The target is an acylphosphatase from Sphingomonadales: MSKSSNPPTTFERCERLTVRGRVQGVGYRAWTVRAAKEAGVSGWVRNMEDGTVQALLCGTAHAVEALAERMRAGPPAAGVSGLDRAATDELCVAGFEQRPTASR

The starting binder is a nanobody, numbered sequentially along its chain: QVQLVESGGGLVQPGGSLRLSCAASGSDFIILQMGWYRQAPGEQRESVASMSRSGETDYADSVKGRFTISRDNAKNTVALQMNSLKPEDTAVYYCHAYVRRGGKYALYWGQGTQVTVSS

Predicted complex (target, then binder):
């Protein structure tokens, strides 16, 4: 019985981002979802209880880099003061979603 | 290539138990994480339980205390022990394996196995 006959989802690069500044309550997550879909990047974005925004970005190296650079600017209402990037082995699924607020 | 084979689904009464199993086979990969997602009709697929290569587990809030993920590293197999089953647990359960091959990550899915909890 053939299973998993569909091609797997693959990513050249996966990065965890932490975005600091005036980034909550300013449309940052919704903007990020749209930007990620336009770039063909998989992952997620969420608010953190400490006021930051976290994201997982997975895709080609070019797409991840391009999206990360867009996220340094963010939507017009945002005031990004810092953006940290780290490589990660964290699971990433196809598509890009907004996740619930988290503490960790 | 990696292939995932699931087993253990079925029909059970509320309060009952089921054990799902998933075996990964293939060559030239390192498993980073294995686990289970589920999808009920009309719903989006949601994470249920996962276990990393180092043994760290993560569970959906709705299943904590009732479901237990375990693994046999020698066989690349994970199991999901599902106790105290509720009608809300009815869904197709999908095994997944997230792997590293060369310089890339790959996510494989099983075919899904139906779990039905009804009185």
């Amino acid at each position: 019985m053939s299973k998993s006959s569909n091609p797997p989802t693959t990513f050249e690069r996966c990065e965890r981002l932490t975005v600091r500044g005036r980034v909550q309550g300013v449309g940052y997550r919704a903007w990020t979802v749209r930007a990620a879909k336009e770039a063909g990047v998989s992952g997620w974005v969420r608010n953190m209880e400490d006021g930051t925004v976290q994201a997982l970005l997975c895709g080609t190296a070019h797409a991840v880099e391009a999206l990360a650079e867009r996220m340094r600017a963010g939507p017009p209402a945002a005031g990004v003061s810092g953006l940290d990037r780290a490589a990660t082995d964290e699971l990433c699924v196809a598509g890009f979603e907004q996740r619930p607020t988290a503490s960790r | 290539q990696v292939q995932l084979v699931e087993s253990g689904g079925g029909l059970v009464q509320p309060g009952g138990s089921l054990r799902l199993s998933c075996a990964a086979s293939g060559s030239d990969f390192i498993i980073l994480q294995m686990g289970w997602y589920r999808q009920a009709p009309g719903e989006q697929r949601e994470s249920v339980a996962s276990m990393s290569r180092s043994g760290e587990t993560d569970y959906a809030d709705s299943v904590k205390g009732r479901f237990t993920i375990s693994r046999d590293n020698a066989k690349n197999t994970v199991a999901l022990q599902m106790n105290s089953l509720k009608p809300e647990d009815t869904a197709v359960y999908y095994c997944h394996a997230y792997v590293r091959r060369g310089g890339k990550y790959a996510l494989y899915w099983g075919q899904g196995t139906q779990v039905t909890v009804s009185s």

Every structure here is computed, and every effect on binding is a model's assessment of the predicted interface rather than a measurement.

## Mutant 1: Gly103→Ser

Gly103, in the binder's CDR3, only grazes the target's Glu12. With serine there, predicted affinity is much lower than for the starting design, our first reference. No reliable pose emerges, perhaps because the loop needs a backbone shape that glycine adopts most easily.

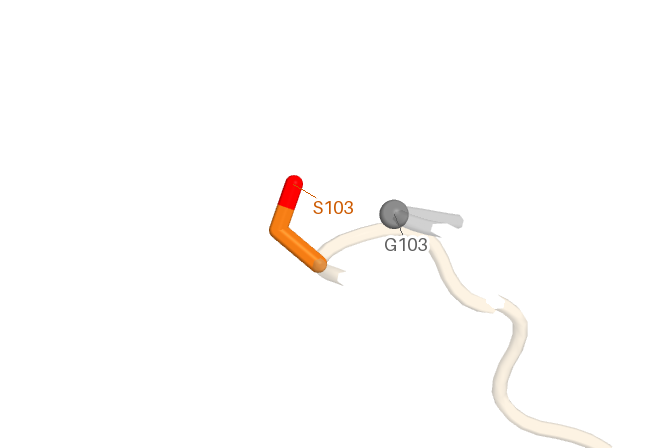
Gly103→Ser, with the old side chain gray and the new one orange; target residues, blue in these close-ups, are too distant to appear here. Throughout, dashed lines are the polar contacts of just the one model drawn; some don't hold up in repeat predictions, and the text doesn't count them.

## Mutant 2: Leu32→Tyr, Ala106→Asn

Leu32 in CDR1 rests against the target's Asp89, while Ala106 in CDR3 brushes its Pro8, Thr9 and Thr10. Predicted affinity falls sharply, and the binder cannot be placed with confidence. Both side chains grow, so either might crowd the interface.

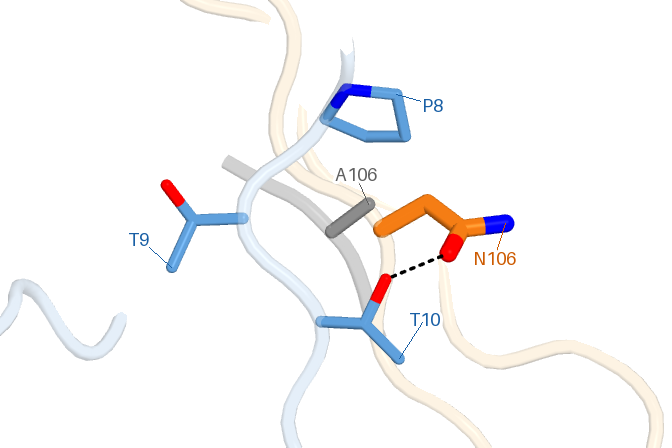
Ala106→Asn beside the target's Pro8, Thr9 and Thr10.

## Mutant 3: Gly103→Glu, Tyr105→Phe

Gly103 lies near the target's Glu12. Tyr105 in CDR3 pairs backbone to backbone with the target's Phe11, packs against Phe11, Cys14 and Asp89, and hydrogen-bonds to Asp89 and the Thr88 backbone. This mutant has lower predicted affinity and no dependable pose. Losing the tyrosine hydroxyl could explain that, as could replacing the flexible glycine with an acid near Glu12.

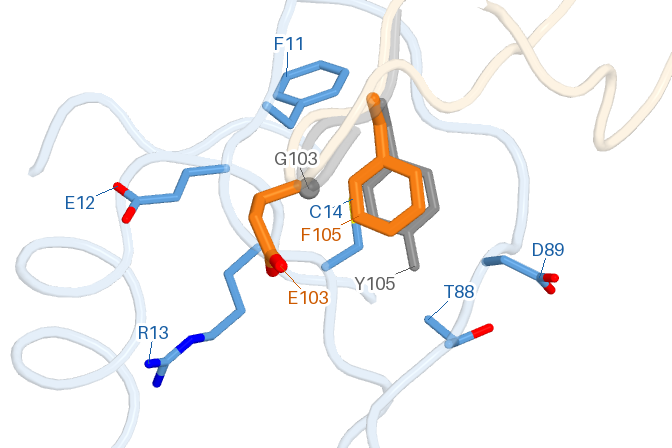
Tyr105→Phe and Gly103→Glu with the target's Phe11 through Cys14, Thr88 and Asp89.

## Mutant 4: Arg101→Leu

Arg101 in CDR3 has no lasting contact with the target. Leucine gives higher predicted affinity, and this mutant becomes the reference. The new side chain makes no steady contact either, so the interface offers no explanation; an effect on loop shape is possible.

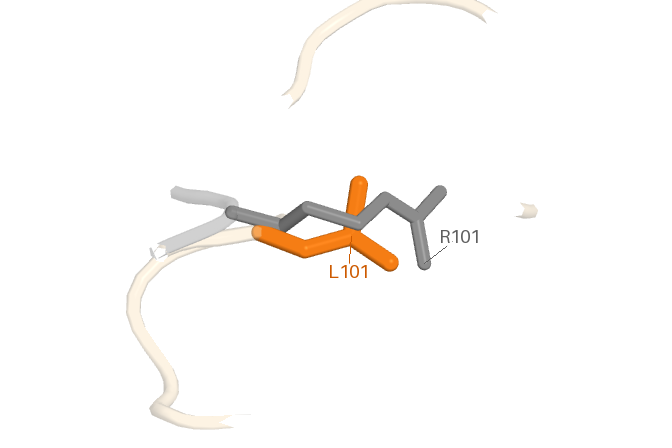
Arg101→Leu, with no target residue near enough to draw.

## Mutant 5: Ile31→Val, Gln33→Asn

In CDR1, Ile31 makes no steady contact and Gln33 lies against the target's Leu91. Shortening both leaves predicted affinity far below the reference. The pose is uncertain, and this mutant cannot separate the two effects.

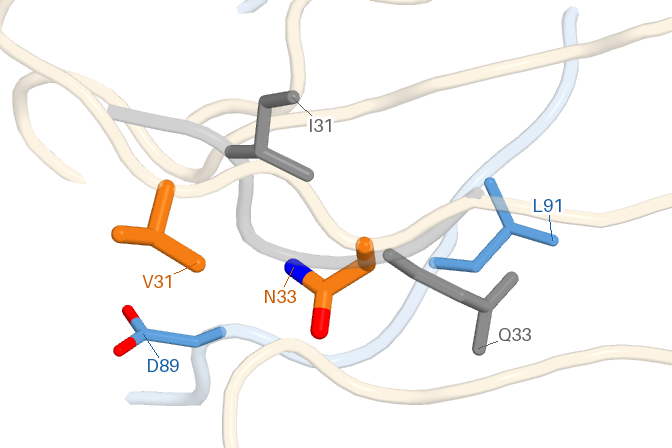
Gln33→Asn and Ile31→Val laid onto the reference pose, near the target's Asp89 and Leu91.

## Mutant 6: Gln33→Asn, Gly102→Arg

The substitution at Gln33, which touches the target's Leu91, now comes with one at Gly102, a CDR3 residue without steady contacts. Predicted affinity is again much lower, with no trustworthy pose. Arginine might restrict the loop, but the shared Asn33 is also a suspect.

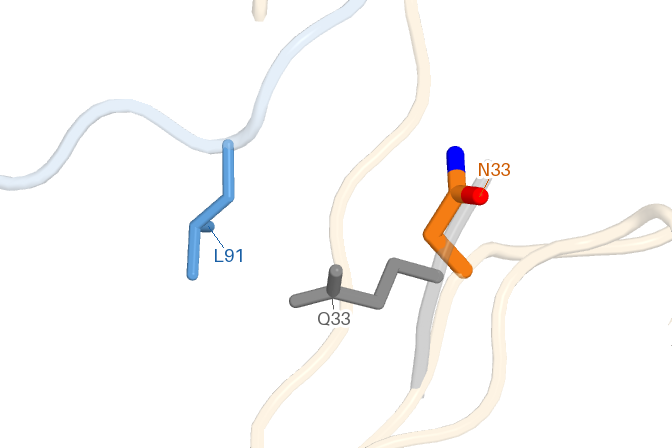
Gln33→Asn overlaid on the reference pose beside the target's Leu91.

## Mutant 7: Gln33→Asn

Here Gln33, the neighbor of the target's Leu91, changes alone. The result is a large drop in predicted affinity and no convincing pose. In this background, removing one methylene is enough, so the previous two losses say little about Val31 or Arg102.

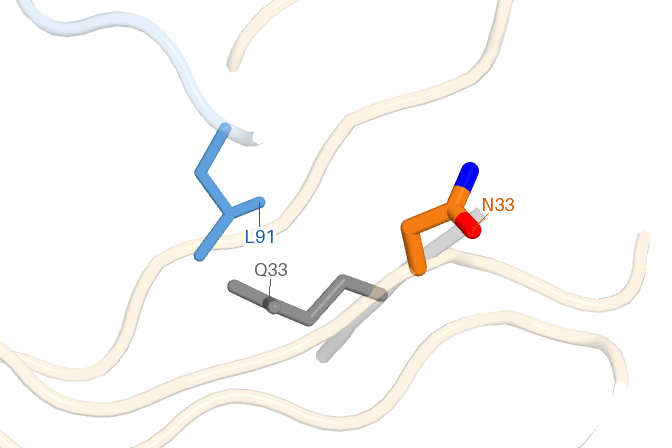
Gln33→Asn next to the target's Leu91.

## Mutant 8: Leu32→Ala, Tyr105→Phe

The binder's Leu32 and Tyr105 both touch the target's Asp89, and the tyrosine also reaches Phe11, Cys14 and Thr88. Predicted affinity comes out much lower. Ala32 and Phe105 still meet Asp89, and the backbone pairing with Phe11 survives. However, position 105 loses its packing on Phe11 and Cys14 and its hydrogen bonds to Thr88 and Asp89. The hydroxyl probably anchors the ring, though the smaller Ala32 may contribute.

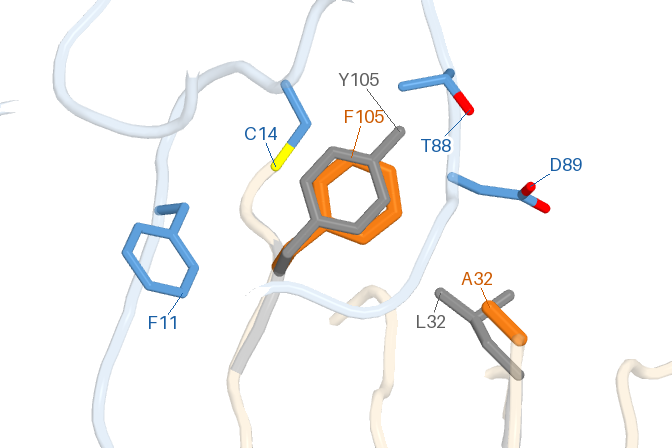
Tyr105→Phe and Leu32→Ala with the target's Phe11, Cys14, Thr88 and Asp89.

## Mutant 9: Tyr98→Phe, Ala106→Val

Tyr98 in CDR3 packs against the target's Phe11, Glu90 and Leu91 and hydrogen-bonds to the Glu90 backbone; Ala106 skims its Pro8 through Thr10. The pair yields far lower predicted affinity and no reliable pose. This reference may depend on the Tyr98 hydrogen bond, or may accommodate valine poorly.

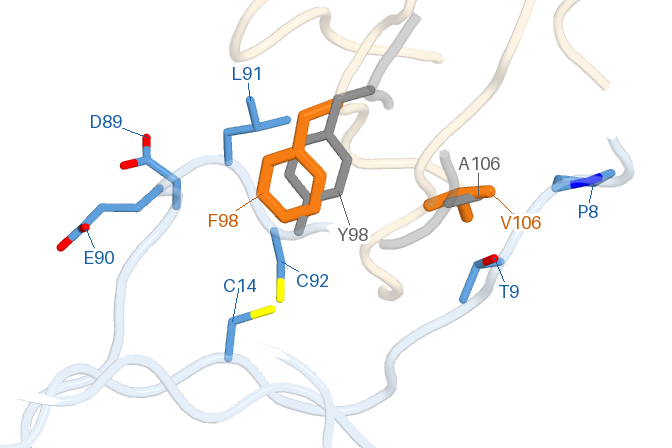
Tyr98→Phe and Ala106→Val among the target's Pro8, Thr9, Cys14 and Asp89 through Cys92.

## Mutant 10: Asp28→Thr, Gln33→Asn

Asp28 in CDR1 has no steady contact, and Gln33 rests on the target's Leu91. Predicted affinity is higher, making this the new reference. Asn33 keeps the Leu91 contact, which the binder's His96 gains and its Leu107 gives up, while Tyr98 loses its hydrogen bond to Glu90.

Comparison with mutant 7 shows that Thr28 turns a large loss into a gain, yet it makes no steady contact itself. It may reshape CDR1 to suit asparagine, though the contacts do not establish that.

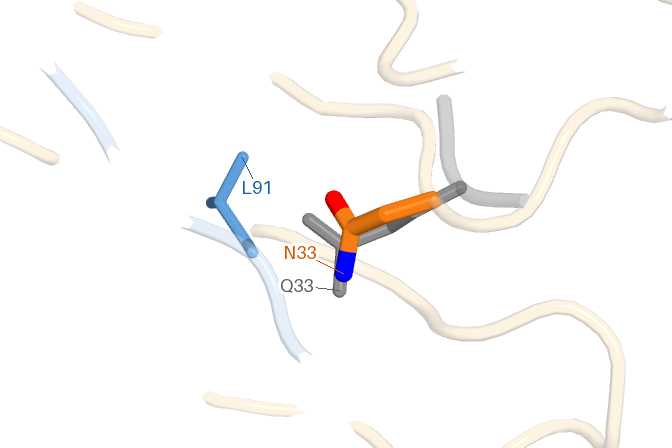
Gln33→Asn against the target's Leu91.

## Mutant 11: Leu107→Tyr

Leu107 in CDR3 pairs its backbone with the target's Thr9 and packs against Val93. Tyrosine makes predicted affinity much lower and leaves the pose unresolved. A large ring probably fits poorly here and could disturb the backbone pairing.

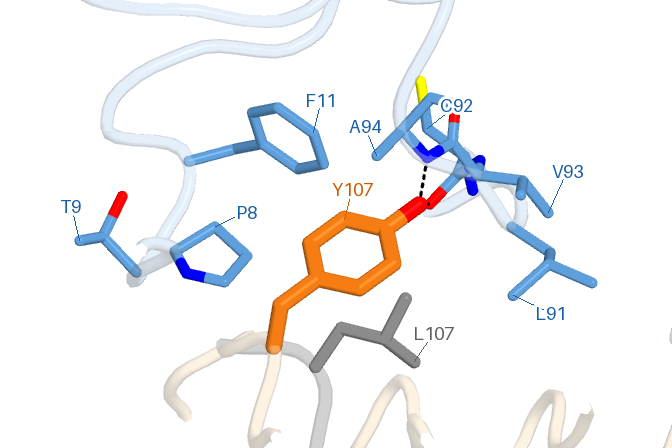
Leu107→Tyr amid the target's Pro8, Thr9, Phe11 and Leu91 through Ala94.

## Mutant 12: Ser50→Asn, Leu107→Phe

Ser50 in CDR2 lacks steady contacts, whereas Leu107 meets the target's Thr9 and Val93. Predicted affinity drops steeply, without a credible pose. A second poor result with a ring at 107 suggests that bulk is the problem, although Asn50 may share responsibility.

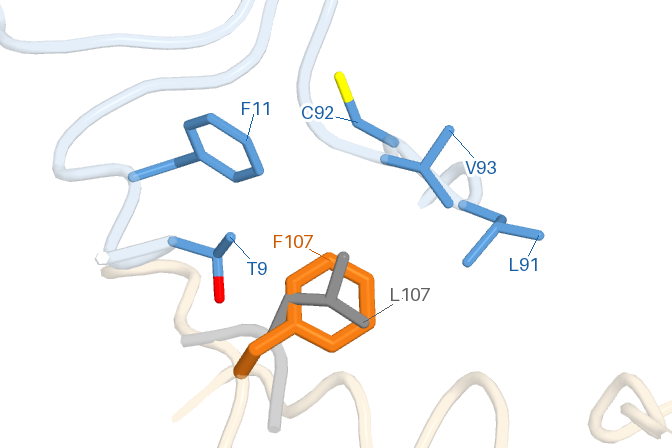
Leu107→Phe with the target's Thr9, Phe11 and Leu91 through Val93.

## Mutant 13: Ile31→Val, Lys104→Ile

Ile31 has no steady contact, and Lys104 in CDR3 only lightly touches the target's Phe11 and Glu12 in this reference. Predicted affinity is higher, and both substitutions are carried forward. Val31 still makes no lasting contact, but Ile104 packs against the target's Thr10. Beta-branched residues favor extended backbones, so isoleucine may steady the segment that pairs with the target strand. Neither substitution is tested alone, so the credit stays shared.

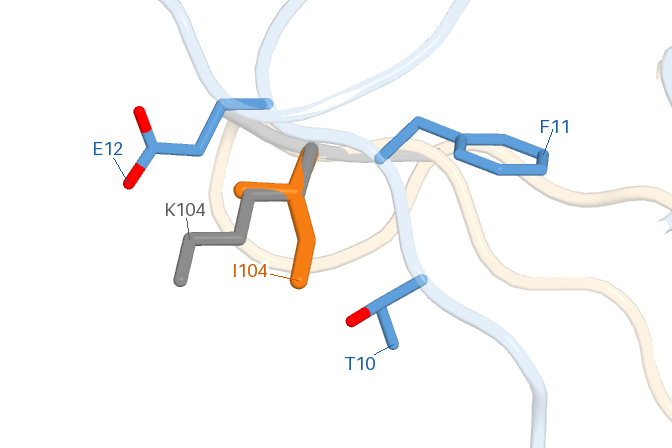
Lys104→Ile alongside the target's Thr10, Phe11 and Glu12.

## Mutant 14: Tyr98→Glu, Ile104→Phe

The binder's Tyr98 covers the target's Phe11, Glu90 and Leu91, and Ile104 touches Thr10. This combination has much lower predicted affinity and no confident placement. Glutamate puts a charge near two hydrophobic residues and an acid, a likely mismatch, while Phe104 may be too bulky.

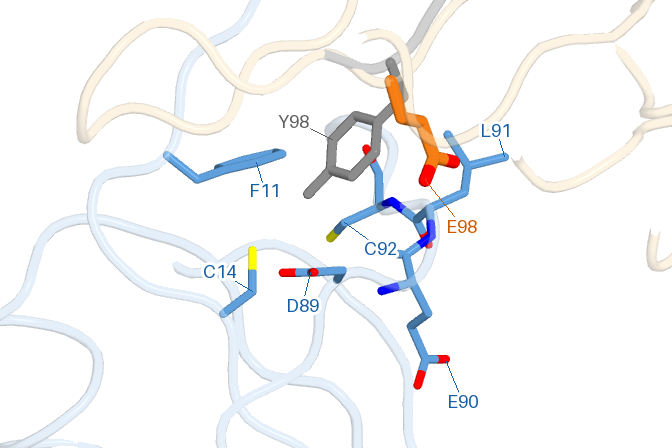
Tyr98→Glu laid onto the reference pose near the target's Phe11, Cys14 and Asp89 through Cys92.

## Mutant 15: Tyr98→Phe, Ala106→Val

The pair from mutant 9 returns in the current reference, where Tyr98 packs on the target's Phe11, Glu90 and Leu91, and Ala106 on Pro8. Predicted affinity is essentially unchanged, so the reference stays. Phe98 retains those contacts, and Val106 meets Thr10 instead. The binder's framework residues Arg45 and Tyr94 pick up the target's Asn6, and Tyr105 reaches its Arg13. Since Tyr98 no longer hydrogen-bonds to Glu90, its hydroxyl may now be dispensable.

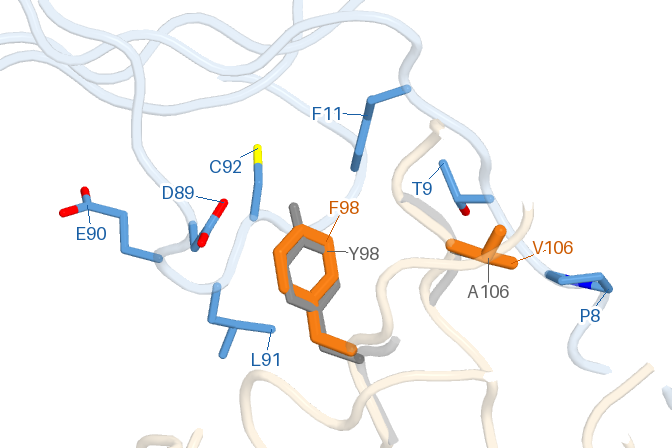
Tyr98→Phe and Ala106→Val with the target's Pro8, Thr9, Phe11 and Asp89 through Cys92.

## Mutant 16: Asn33→Phe, Tyr98→Ile

The binder's Asn33 and Tyr98 both contact the target's Leu91, with Tyr98 also touching Phe11 and Glu90. A much lower predicted affinity follows, and the pose is unreliable. Isoleucine may be unable to replace a flat ring, or Phe33 may crowd Leu91.

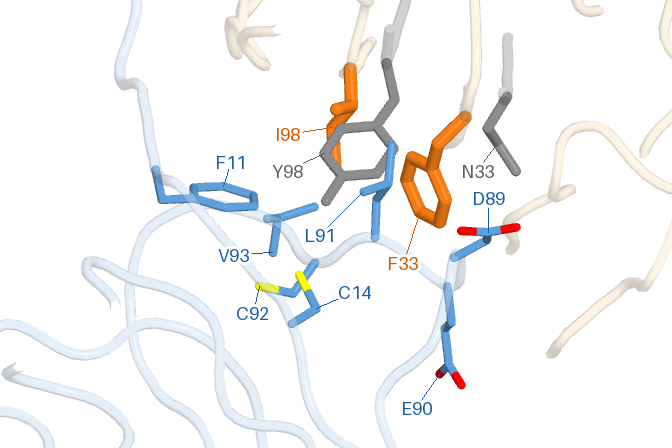
Tyr98→Ile and Asn33→Phe near the target's Phe11, Cys14 and Asp89 through Val93.

## Mutant 17: His96→Tyr, Tyr105→Ile

His96 in CDR3 leans on the target's Leu91, and Tyr105 bridges its Phe11, Cys14, Thr88 and Asp89. Predicted affinity is far lower. The pose shifts, and Tyr96 has no steady contact. Ile105 keeps the backbone pairing and packs on Phe11 and Leu91, but loses Cys14, Thr88 and Asp89. The missing hydroxyl plausibly matters, as may the larger ring at 96.

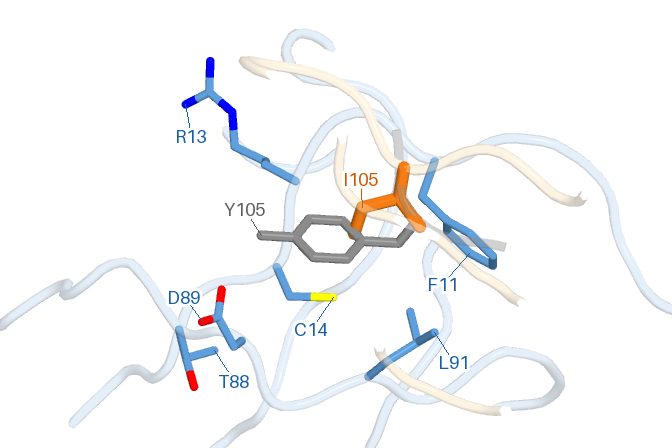
Tyr105→Ile with the target's Phe11, Arg13, Cys14, Thr88, Asp89 and Leu91.

## The resulting design

The best design is mutant 13: QVQLVESGGGLVQPGGSLRLSCAASGSTFIVLNMGWYRQAPGEQRESVASMSRSGETDYADSVKGRFTISRDNAKNTVALQMNSLKPEDTAVYYCHAYVRLGGIYALYWGQGTQVTVSS

It carries Asp28→Thr, Ile31→Val, Gln33→Asn, Arg101→Leu and Lys104→Ile. Its modelled interface is confident, and its predicted affinity is much higher than at the start.

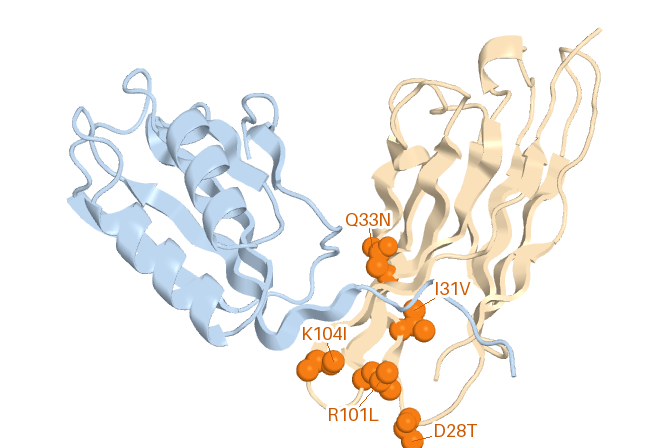
The final complex, with the target pale blue, the binder pale orange and the substituted side chains as orange spheres.

## What this target wants

The predictions favor a CDR3 that runs along the target's Thr9 to Phe11 strand, pairing through the backbones of binder residues 105 and 107. Tyrosine is preferred at 105, where it also hydrogen-bonds to the target's Thr88 and Asp89, although every replacement came with a second substitution. Leucine suits 107, against the target's Val93, which framework Tyr37 also touches.

Around the target's Leu91, the favored binder arrangement is an aromatic ring at 98, His96, and Asn33 accompanied by Thr28. Leu32 covers the target's Asp89, Ile104 its Thr10, and Ala106 and Tyr108 its Pro8. Leu101 is favored despite making no steady contact.

The predictions argue against replacing the binder's Gly103 or putting a ring at 107 and, less firmly, against losing the ring at 98 or the hydroxyl at 105. They also caution against judging a substitution outside its background, since the same changes fare very differently as the reference evolves.